Scientist: The target is the tail terminator from an unclassified Caudoviricetes phage, or possibly one domain of it: MATNWAQAAQELSKLIEDNTKYEADVQPSNLNIPGFWVTPVSRDFDTLDGESSLVTFEVFGVVSPAPGVMDVLTELSDMQDALRELGDTLPQLHGIAQFAEIYQVALDSKNPDGLPGIKTTITLEVD

The starting nanobody, numbered sequentially along the chain, is: EVQLVESGGGLVQPGGSLRLSCAASGGTSSINITGWFRQAPGKEREFVAAISTSIGFTAYADSVKGRFTISADNSKNTAYLQMNSLKPEDTAVYYCAKAQTIGKYDWGQGTLVTVSS

In silico complex, binder last:
């Protein structure tokens, strides 16, 4: 049975790819780096009129550490700006909150230290 | 093009403190990422600390964690490196760098820090 949030995650991934220079994916194994991982963790609530739902996702912008700290910070800053611009231009996005913390994002078990990433929560309205 | 001027270096005894400044002028950049690097005699340049006020993050080399603090004043286009509990191993020329884009930095001229009895 298809769920509303699974469709919303794919829609958010497409919005990111269509409106930024970055790739996005819900499946961490498919994600090219740098890219946005739309995580499976979300919170749903309906609007007061019941005609749509607001789905909030955690989205991690993930980069390679290989070029060094300054390049990591520069790319994460570019990714953060891209999502902020997305929220400014797309009416279906009801909120973008960005966290002032760099995470080690584990995309698979073969990279136990994870990759540097920055978290943004994005709220998407779905019909 | 951005010009970077470091200041605040000098001679200090072990256990002492210094505060380095990196003043930026000229050029424009939406990216506010500044780093400090150091080069000791006969060694390769190594990363010390970096700050991004746009993503609200600081990073430090393991050798300086807990002793050095990086900060920035965006209204003055200046980054600071507060260096406490200095050791002879911290003796180096300290350089600031400011990112233009990935892999492209502007560098200052350097300021010498000597930690010696």
């Amino acid at each position: 049975m298809a769920t509303n949030w699974a469709q919303a995650a794919q829609e958010l991934s497409k919005l990111i790819e269509d409106n930024t220079k970055y790739e996005a994916d819900v499946q961490p194994s498919n994600l090219n780096i740098p890219g946005f991982w739309v995580t499976p963790v979300s919170r749903d609530f309906d609007t007061l009129d019941g005609e749509s739902s607001l789905v909030t996702f955690e989205v991690f912008g993930v980069v390679s550490p290989a070029p060094g700290v300054m390049d990591v910070l520069t790319e994460l800053s570019d990714m953060q700006d891209a999502l902020r611009e997305l929220g400014d231009t797309l009416p279906q996005l009801h909120g973008i909150a960005q966290f002032a913390e760099i995470y080690q994002v584990a995309l698979d078990s073969k990279n136990p230290d994870g990759l540097p990433g920055i978290k943004t929560t994005i709220t998407l309205e779905v019909d | 093009e951005v010009q970077l001027v470091e200041s605040g270096g000098g001679l200090v005894q072990p256990g002492g403190s210094l505060r380095l400044s990196c003043a930026a002028s000229g050029g424009t950049s939406s990216i506010n990422i500044t780093g400090w690097f150091r080069q000791a005699p006969g060694k390769e340049r190594e990363f010390v600390a970096a700050i991004s006020t746009s993503i609200g993050f600081t990073a430090y080399a393991d050798s300086v964690k807990g002793r050095f603090t990086i900060s920035a004043d965006n209204s003055k286009n200046t980054a600071y490196l507060q260096m406490n509990s200095l050791k002879p191993e911290d003796t180096a020329v300290y350089y600031c760098a400011k990112a233009q884009t990935i892999g492209k930095y502007d560098w200052g001229q350097g300021t010498l820090v000597t930690v010696s009895s």

Colleague: All structures and binding effects here are computed, and only experiments could confirm them.

Scientist: The first round is Ala50Val in the binder's CDR2. The alanine grazes the target's Val69, Met70 and Leu73. What happens?

Colleague: It is predicted to be damaging, and no reliable binding pose emerges. There may be too little room for a branched side chain. The starting design remains the reference, our best so far.

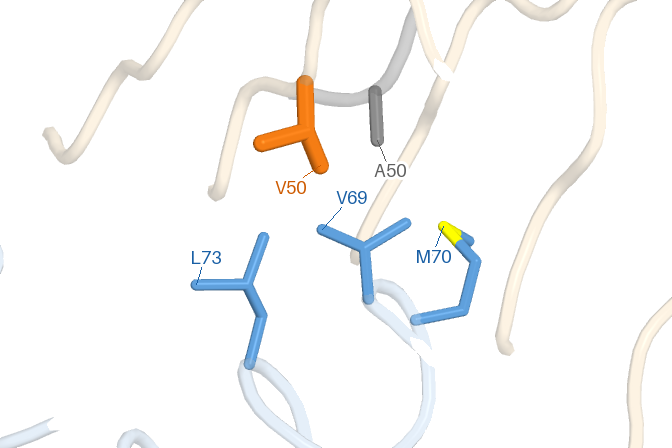
Ala50Val near target Val69, Met70 and Leu73, with the old side chain gray, the new one orange and target residues blue. These views use one predicted model apiece and draw its polar contacts as dashes; the description keeps to bonds found in a majority of the models.

Scientist: Next is Ile33Glu+Phe57Ile+Ala99Trp. In CDR1, Ile33 packs against target Met70, Leu73 and Thr74. In CDR2, Phe57 rests on target Leu73 and Ile102, while CDR3's Ala99 skims Met70 and Thr74.

Colleague: The set is predicted to be very harmful, leaving the pose uncertain. Putting a charge against greasy Met70 and Leu73 could be costly, though any of these mutations might be responsible.

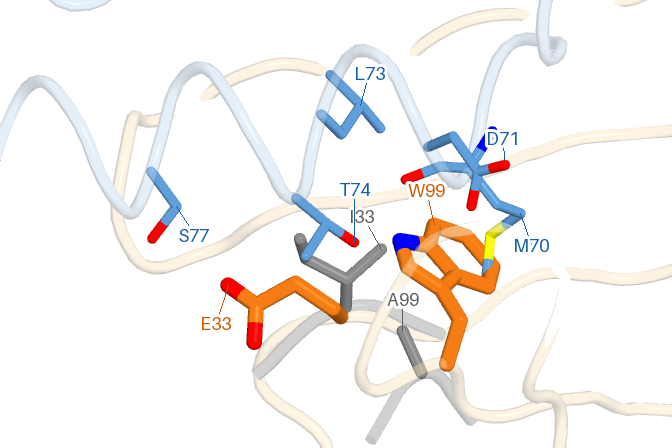
Ile33Glu and Ala99Trp, overlaid on the earlier pose, with target Met70, Asp71, Leu73 and Thr74.

Scientist: What about Ile31Arg in CDR1, where the isoleucine lies against target Thr74?

Colleague: That is predicted to be advantageous and becomes the reference. Arginine keeps the Thr74 contact and forms a salt bridge with target Asp78. Its long, positively charged side chain probably exploits an acidic neighbor that isoleucine cannot.

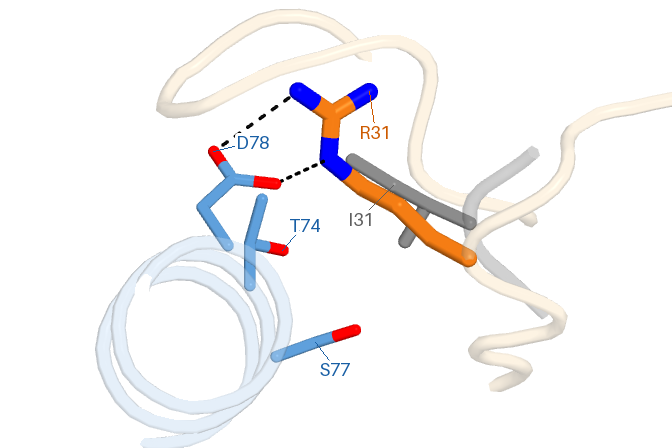
Ile31Arg with target Thr74, Ser77 and Asp78.

Scientist: Then Ser52Pro+Tyr105Gly. CDR2's Ser52 brushes target Leu73, and CDR3's Tyr105 packs against Met70 and hydrogen-bonds to Asp71.

Colleague: The pair scores far below the reference, with no dependable pose. Glycine gives up both the ring and the hydroxyl, and proline may distort CDR2. Their effects can't be separated.

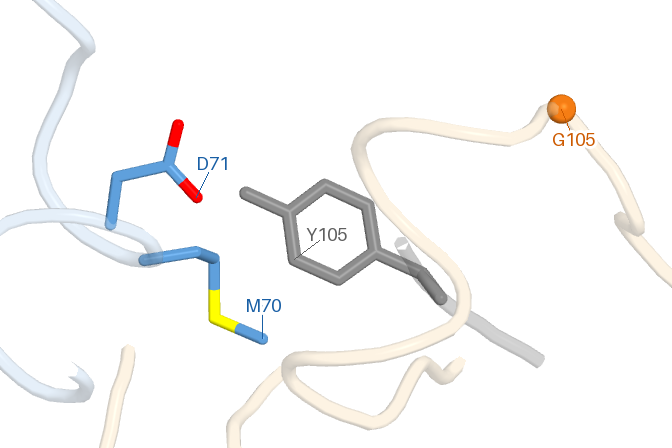
Tyr105Gly, overlaid on the earlier pose, with target Met70 and Asp71.

Scientist: And Ser52Thr+Thr101Pro? Ser52 sits lightly on target Leu73, and CDR3's Thr101 only just reaches Thr74.

Colleague: This is predicted to be severely damaging, and the binder's placement is unresolved. Such faint contacts explain little. Threonine's extra methyl might crowd its surroundings, or proline might reshape CDR3.

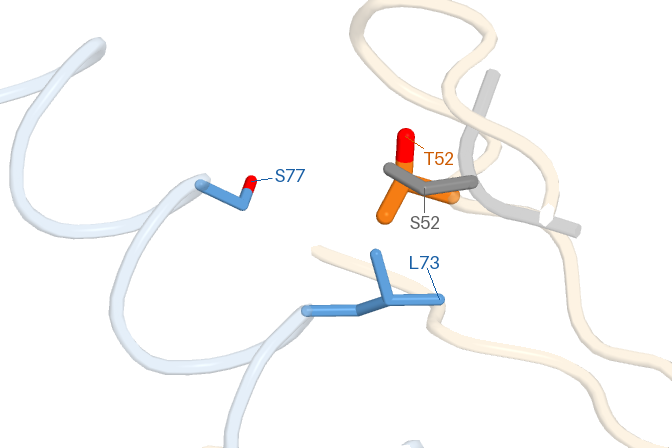
Ser52Thr with target Leu73 and Ser77.

Scientist: Now Arg31Lys+Gly35Tyr+Phe57Trp. Arg31 touches target Thr74 and pairs with Asp78, CDR1's Gly35 grazes Met70, and Phe57 contacts target Leu73, Glu101 and Ile102.

Colleague: It scores well below the reference and yields no trustworthy pose. Lysine preserves the charge, so I suspect the added bulk at 35 or 57, but nothing isolates either.

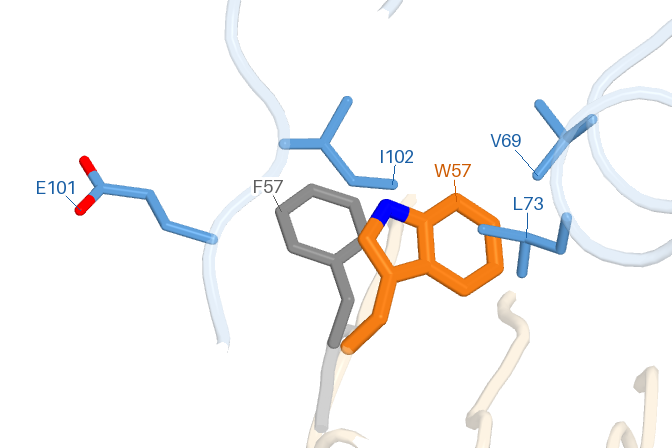
Phe57Trp, overlaid on the earlier pose, with target Val69, Leu73, Glu101 and Ile102.

Scientist: How does Phe57Val+Thr58Ala fare? Phe57 has those same partners, and its CDR2 neighbor Thr58 has no lasting target contact.

Colleague: It is predicted to be helpful, so both mutations enter the reference. Val57 leaves Leu73 and packs against target Ala100, Glu101 and Ile102, while Ala58 still makes no steady contact. The binder's Ser52 gains a hydrogen bond to target Ser77, and its Ile55 now meets Gln98 through packing and a backbone hydrogen bond. A smaller residue at 57 may let CDR2 settle closer, although Ala58 could contribute indirectly.

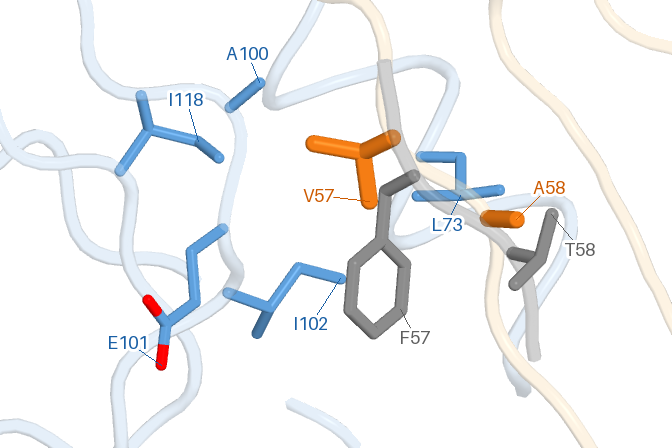
Phe57Val+Thr58Ala with target Leu73, Ala100, Glu101 and Ile102.

Scientist: The next round is Ile55His. Besides that backbone bond, Ile55 nestles among target Ser77, Gln80, Gln98 and Ile118.

Colleague: Histidine is predicted to be harmful. It touches target Phe99 but loses Ile118 and the backbone bond. The binder's Ser54 also loses its hydrogen bond to Ser77, and Val57 leaves Glu101. A flat, polar ring seems to fit this recess less well than isoleucine.

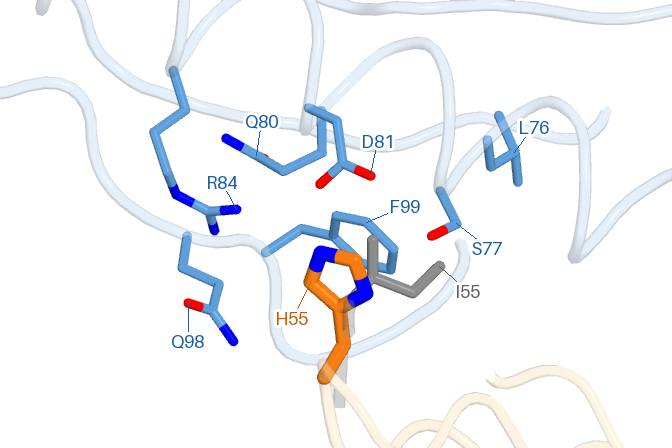
Ile55His with target Ser77, Gln80, Gln98 and Phe99.

Scientist: Consider Ile33Gln+Gly35Val+Ile102Arg. Ile33 covers target Met70, Leu73 and Thr74, and Gly35 lies just by Met70. The binder's own Ile102, in CDR3, contacts Asp71, Thr74 and Glu75.

Colleague: Together they are predicted to be highly damaging, and no convincing pose forms. Arginine looks suited to those acids, but lost hydrophobic packing at 33 or crowding at 35 could outweigh any benefit.

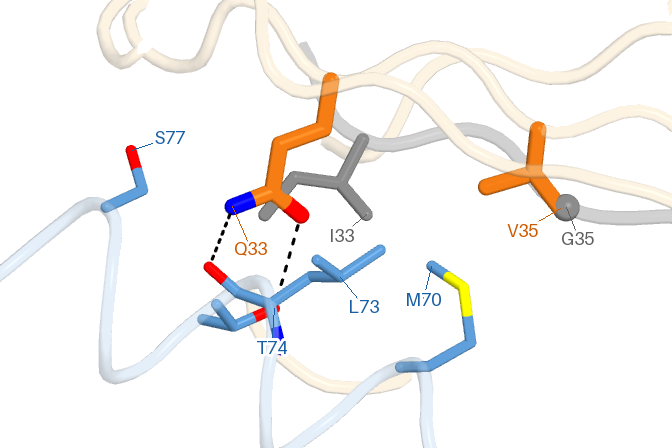
Ile33Gln and Gly35Val with target Met70, Leu73, Thr74 and Ser77.

Scientist: What of Ser54Asp+Ala99Arg+Ile102Val? CDR2's Ser54 hydrogen-bonds to target Ser77, Ala99 skims Met70 and Thr74, and the binder's Ile102 lies on Asp71, Thr74 and Glu75.

Colleague: This scores above the reference and replaces it. Arg99 packs against target Asp71 and Thr74 and makes a salt bridge with Asp71. Val102 shifts to Pro67, while Asp54 loses the hydrogen bond and only brushes Ser77. Arg31 moves from Thr74 onto Ser77 and Asp78, bonding to the Ser77 backbone. The new charge pair is a plausible cause, though the mutations arrive together.

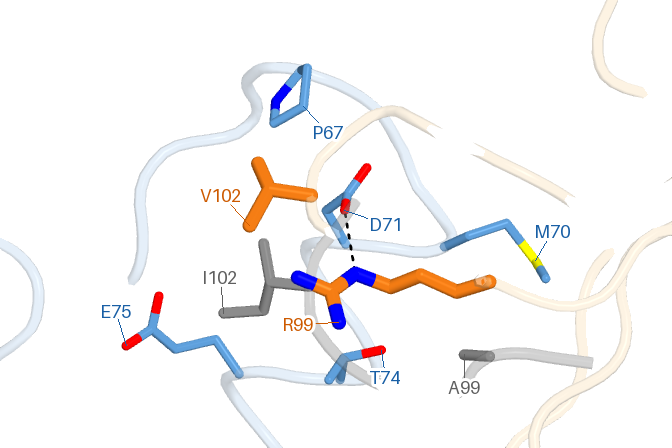
Ile102Val and Ala99Arg with target Pro67, Asp71, Thr74 and Glu75.

Scientist: Next, Val57Tyr+Arg99Ala+Thr101Arg. Val57 sits on target Ala100 and Ile102, Arg99 touches Thr74 and pairs with Asp71, and Thr101 grazes Asp71.

Colleague: The combination is predicted to be harmful. Ala99 cannot form the salt bridge, and Arg101 merely brushes Thr74. Tyr57 contacts target Leu73 and Ile102, much as phenylalanine does, and the binder's Ser52 and Ile55 lose their bonds to Ser77 and Gln98. Both the missing charge pair and the larger ring may matter.

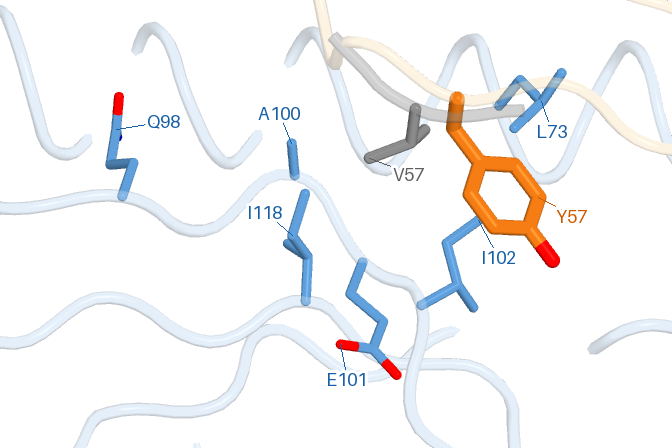
Val57Tyr with target Leu73, Ala100 and Ile102.

Scientist: And Ile55Thr+Gly56Tyr+Val57Lys, all in CDR2? Ile55 packs among target Leu76, Ser77, Gln80, Gln98 and Ile118 and keeps its backbone bond to Gln98. Gly56 skims Ala100, and Val57 rests on Ala100 and Ile102.

Colleague: That scores far below the reference, with no clear binding pose. Swapping hydrophobic side chains for polar or charged ones probably undermines the loop's packing, and tyrosine adds bulk between them. Blame can't be assigned individually.

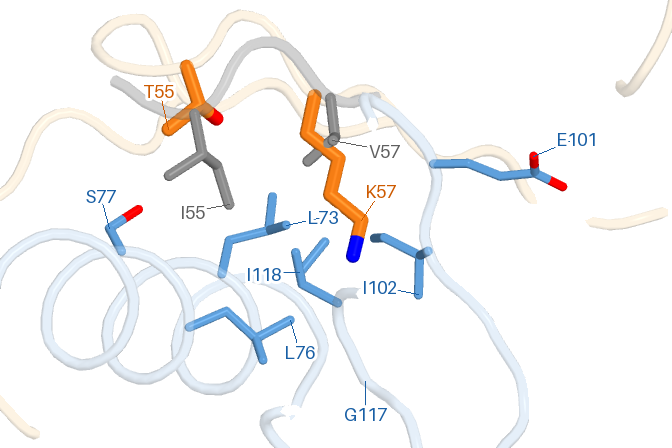
Ile55Thr and Val57Lys, overlaid on the earlier pose, with target Leu73, Leu76, Ser77, Ile102 and Ile118.

Scientist: What does Ser52Asn do alone? The serine now packs against target Leu73 and hydrogen-bonds to Ser77.

Colleague: It is predicted to be damaging. Asparagine keeps those contacts and even adds a bond to the Leu73 backbone, but the binder's Arg31 loses its bond to the Ser77 backbone. The larger side chain may nudge the binder out of position.

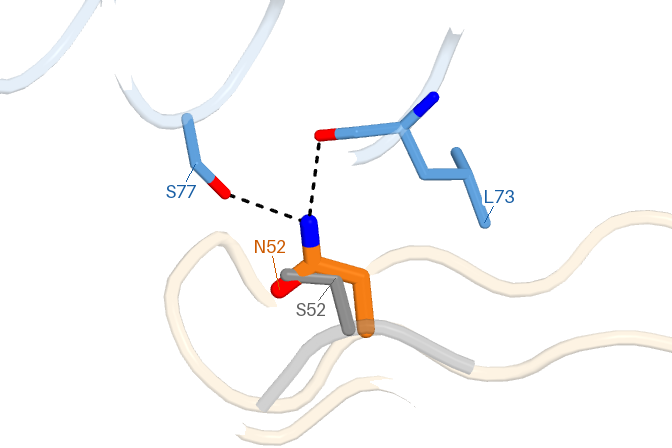
Ser52Asn with target Leu73 and Ser77.

Scientist: Then Arg31Ile+Gly103Ser. Arg31 lies along target Ser77 and Asp78, bonds to the Ser77 backbone and forms salt bridges with Asp78 and Asp81. CDR3's Gly103 bonds through its backbone to Asp71.

Colleague: The pair is predicted to be strongly harmful. Ile31 only grazes Thr74 and Asp78, while Ser103 keeps the backbone bond and adds another to Asp71. The binder's Ile55 also parts from Gln98, and Val102 from Pro67. Losing arginine is the likelier cause, since Ile31Arg alone is predicted to be helpful.

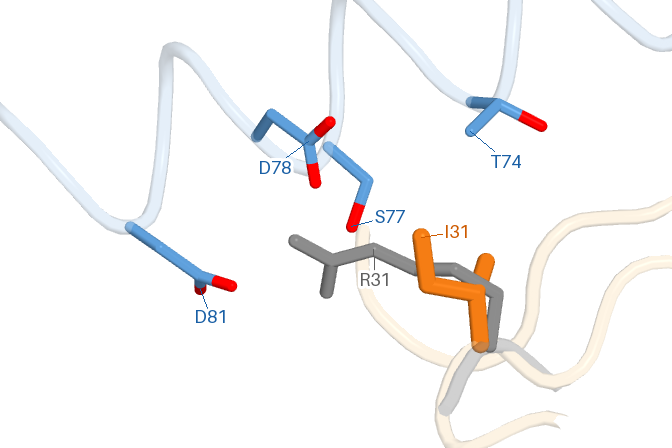
Arg31Ile with target Thr74, Ser77, Asp78 and Asp81.

Scientist: How about Ile51Leu in CDR2? The isoleucine hardly reaches target Leu73.

Colleague: It scores below the reference. Leucine touches Leu73 just as lightly, and the binder's Val57 gains contact with that residue. The contacts don't explain this result.

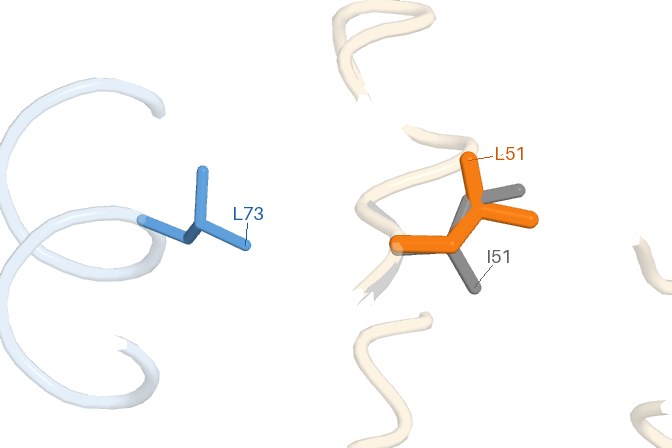
Ile51Leu with target Leu73.

Scientist: And Gly56Glu, where the glycine skims target Ala100?

Colleague: It is predicted to be tolerated, scoring about level with the reference, which stays unchanged. Glutamate also just brushes Ala100, so its side chain may point mostly into solvent.

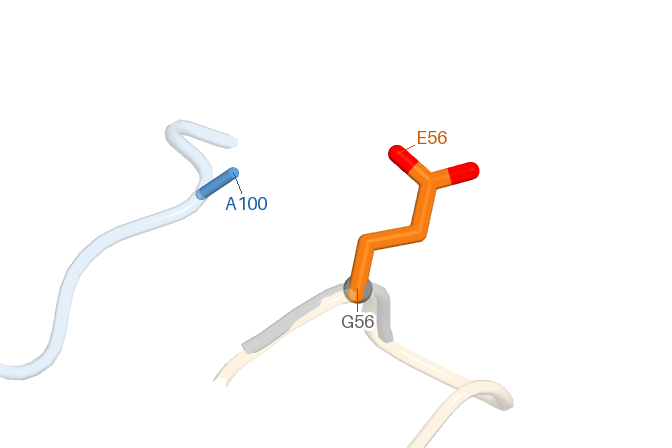
Gly56Glu with target Ala100.

Scientist: Now Arg99Tyr. The arginine packs against target Asp71 and Thr74, with its salt bridge to Asp71.

Colleague: This is predicted to be very damaging. Tyrosine retains only the Thr74 contact. The binder's Gly103 loses its bond to Asp71 and Val102 leaves Pro67, though Tyr105 gains a bond to the Asp71 backbone. This single mutation suggests that Arg99 both complements the acid and helps position CDR3.

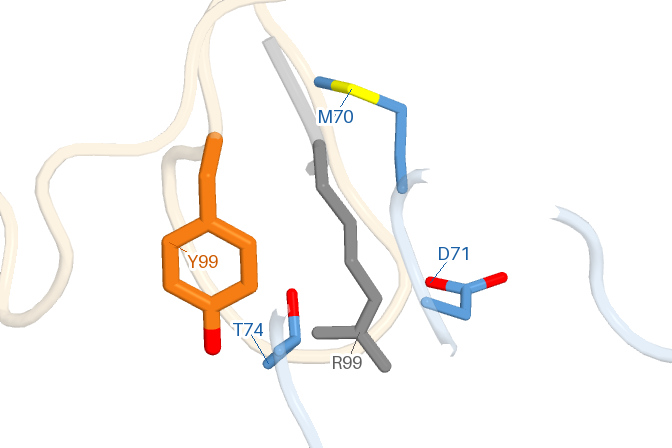
Arg99Tyr with target Met70, Asp71 and Thr74.

Scientist: What about Arg31Tyr+Ala59Phe+Arg99Lys? Arg31 engages target Ser77, Asp78 and Asp81, CDR2's Ala59 grazes target Val69 and Ile102, and Arg99 holds Asp71 and Thr74.

Colleague: It scores far below the reference. Lys99 keeps the salt bridge and Phe59 packs against Val69, but Tyr31 trades the salt bridges for a hydrogen bond to Asp78 and packing on Thr74 and Asp78. The binder's Ser52 and Ile55 lose their bonds to Ser77 and Gln98. The missing charge at 31 may matter most, though the other mutations aren't cleared.

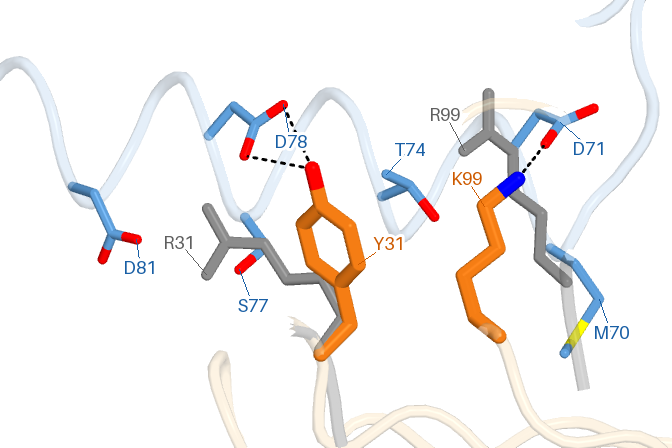
Arg31Tyr and Arg99Lys with target Asp71, Thr74, Asp78 and Asp81.

Scientist: Which design comes out best overall?

Colleague: The one carrying Ile31Arg+Ser54Asp+Phe57Val+Thr58Ala+Ala99Arg+Ile102Val. It scores far above the start, and its interface is predicted with confidence: EVQLVESGGGLVQPGGSLRLSCAASGGTSSRNITGWFRQAPGKEREFVAAISTDIGVAAYADSVKGRFTISADNSKNTAYLQMNSLKPEDTAVYYCAKRQTVGKYDWGQGTLVTVSS

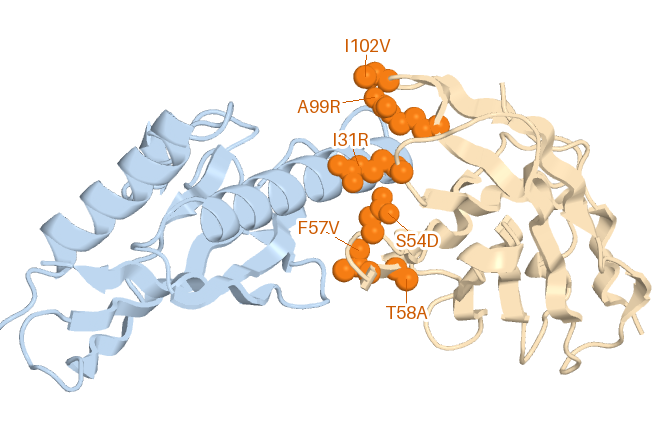
The final complex, with the target pale blue, the binder pale orange and side chains that differ from the start as orange spheres.

Scientist: So what does this target want from a binder?

Colleague: The predictions favor hydrophobic packing along the target helix from Val69 to Asp81, with positive charges meeting its acids. The binder's Ile33 covers Met70, Leu73 and Thr74, while framework Phe37 and Phe47 meet Met70 and Val69. Arginine at 31 pairs with target Asp78 and Asp81, and arginine at 99 with Asp71. That aspartate also takes hydrogen bonds from the binder's Tyr105 and the backbone of Gly103, while nearby Val102 rests on target Pro67.

In CDR2, they favor a small serine at 52 to bond with target Ser77, isoleucine at 55 to fit among Leu76, Gln80, Gln98 and Ile118, and a compact valine at 57 against target Ala100 and Ile102. Position 56 accepts glutamate without gain.

They argue against removing either arginine's charge, enlarging Ala50 or Ser52, and placing histidine at 55 or leucine at 51. Polar residues at 33, bulk at 35, large rings at 57 and new loop prolines also look unfavorable, though that evidence comes only from combined mutations.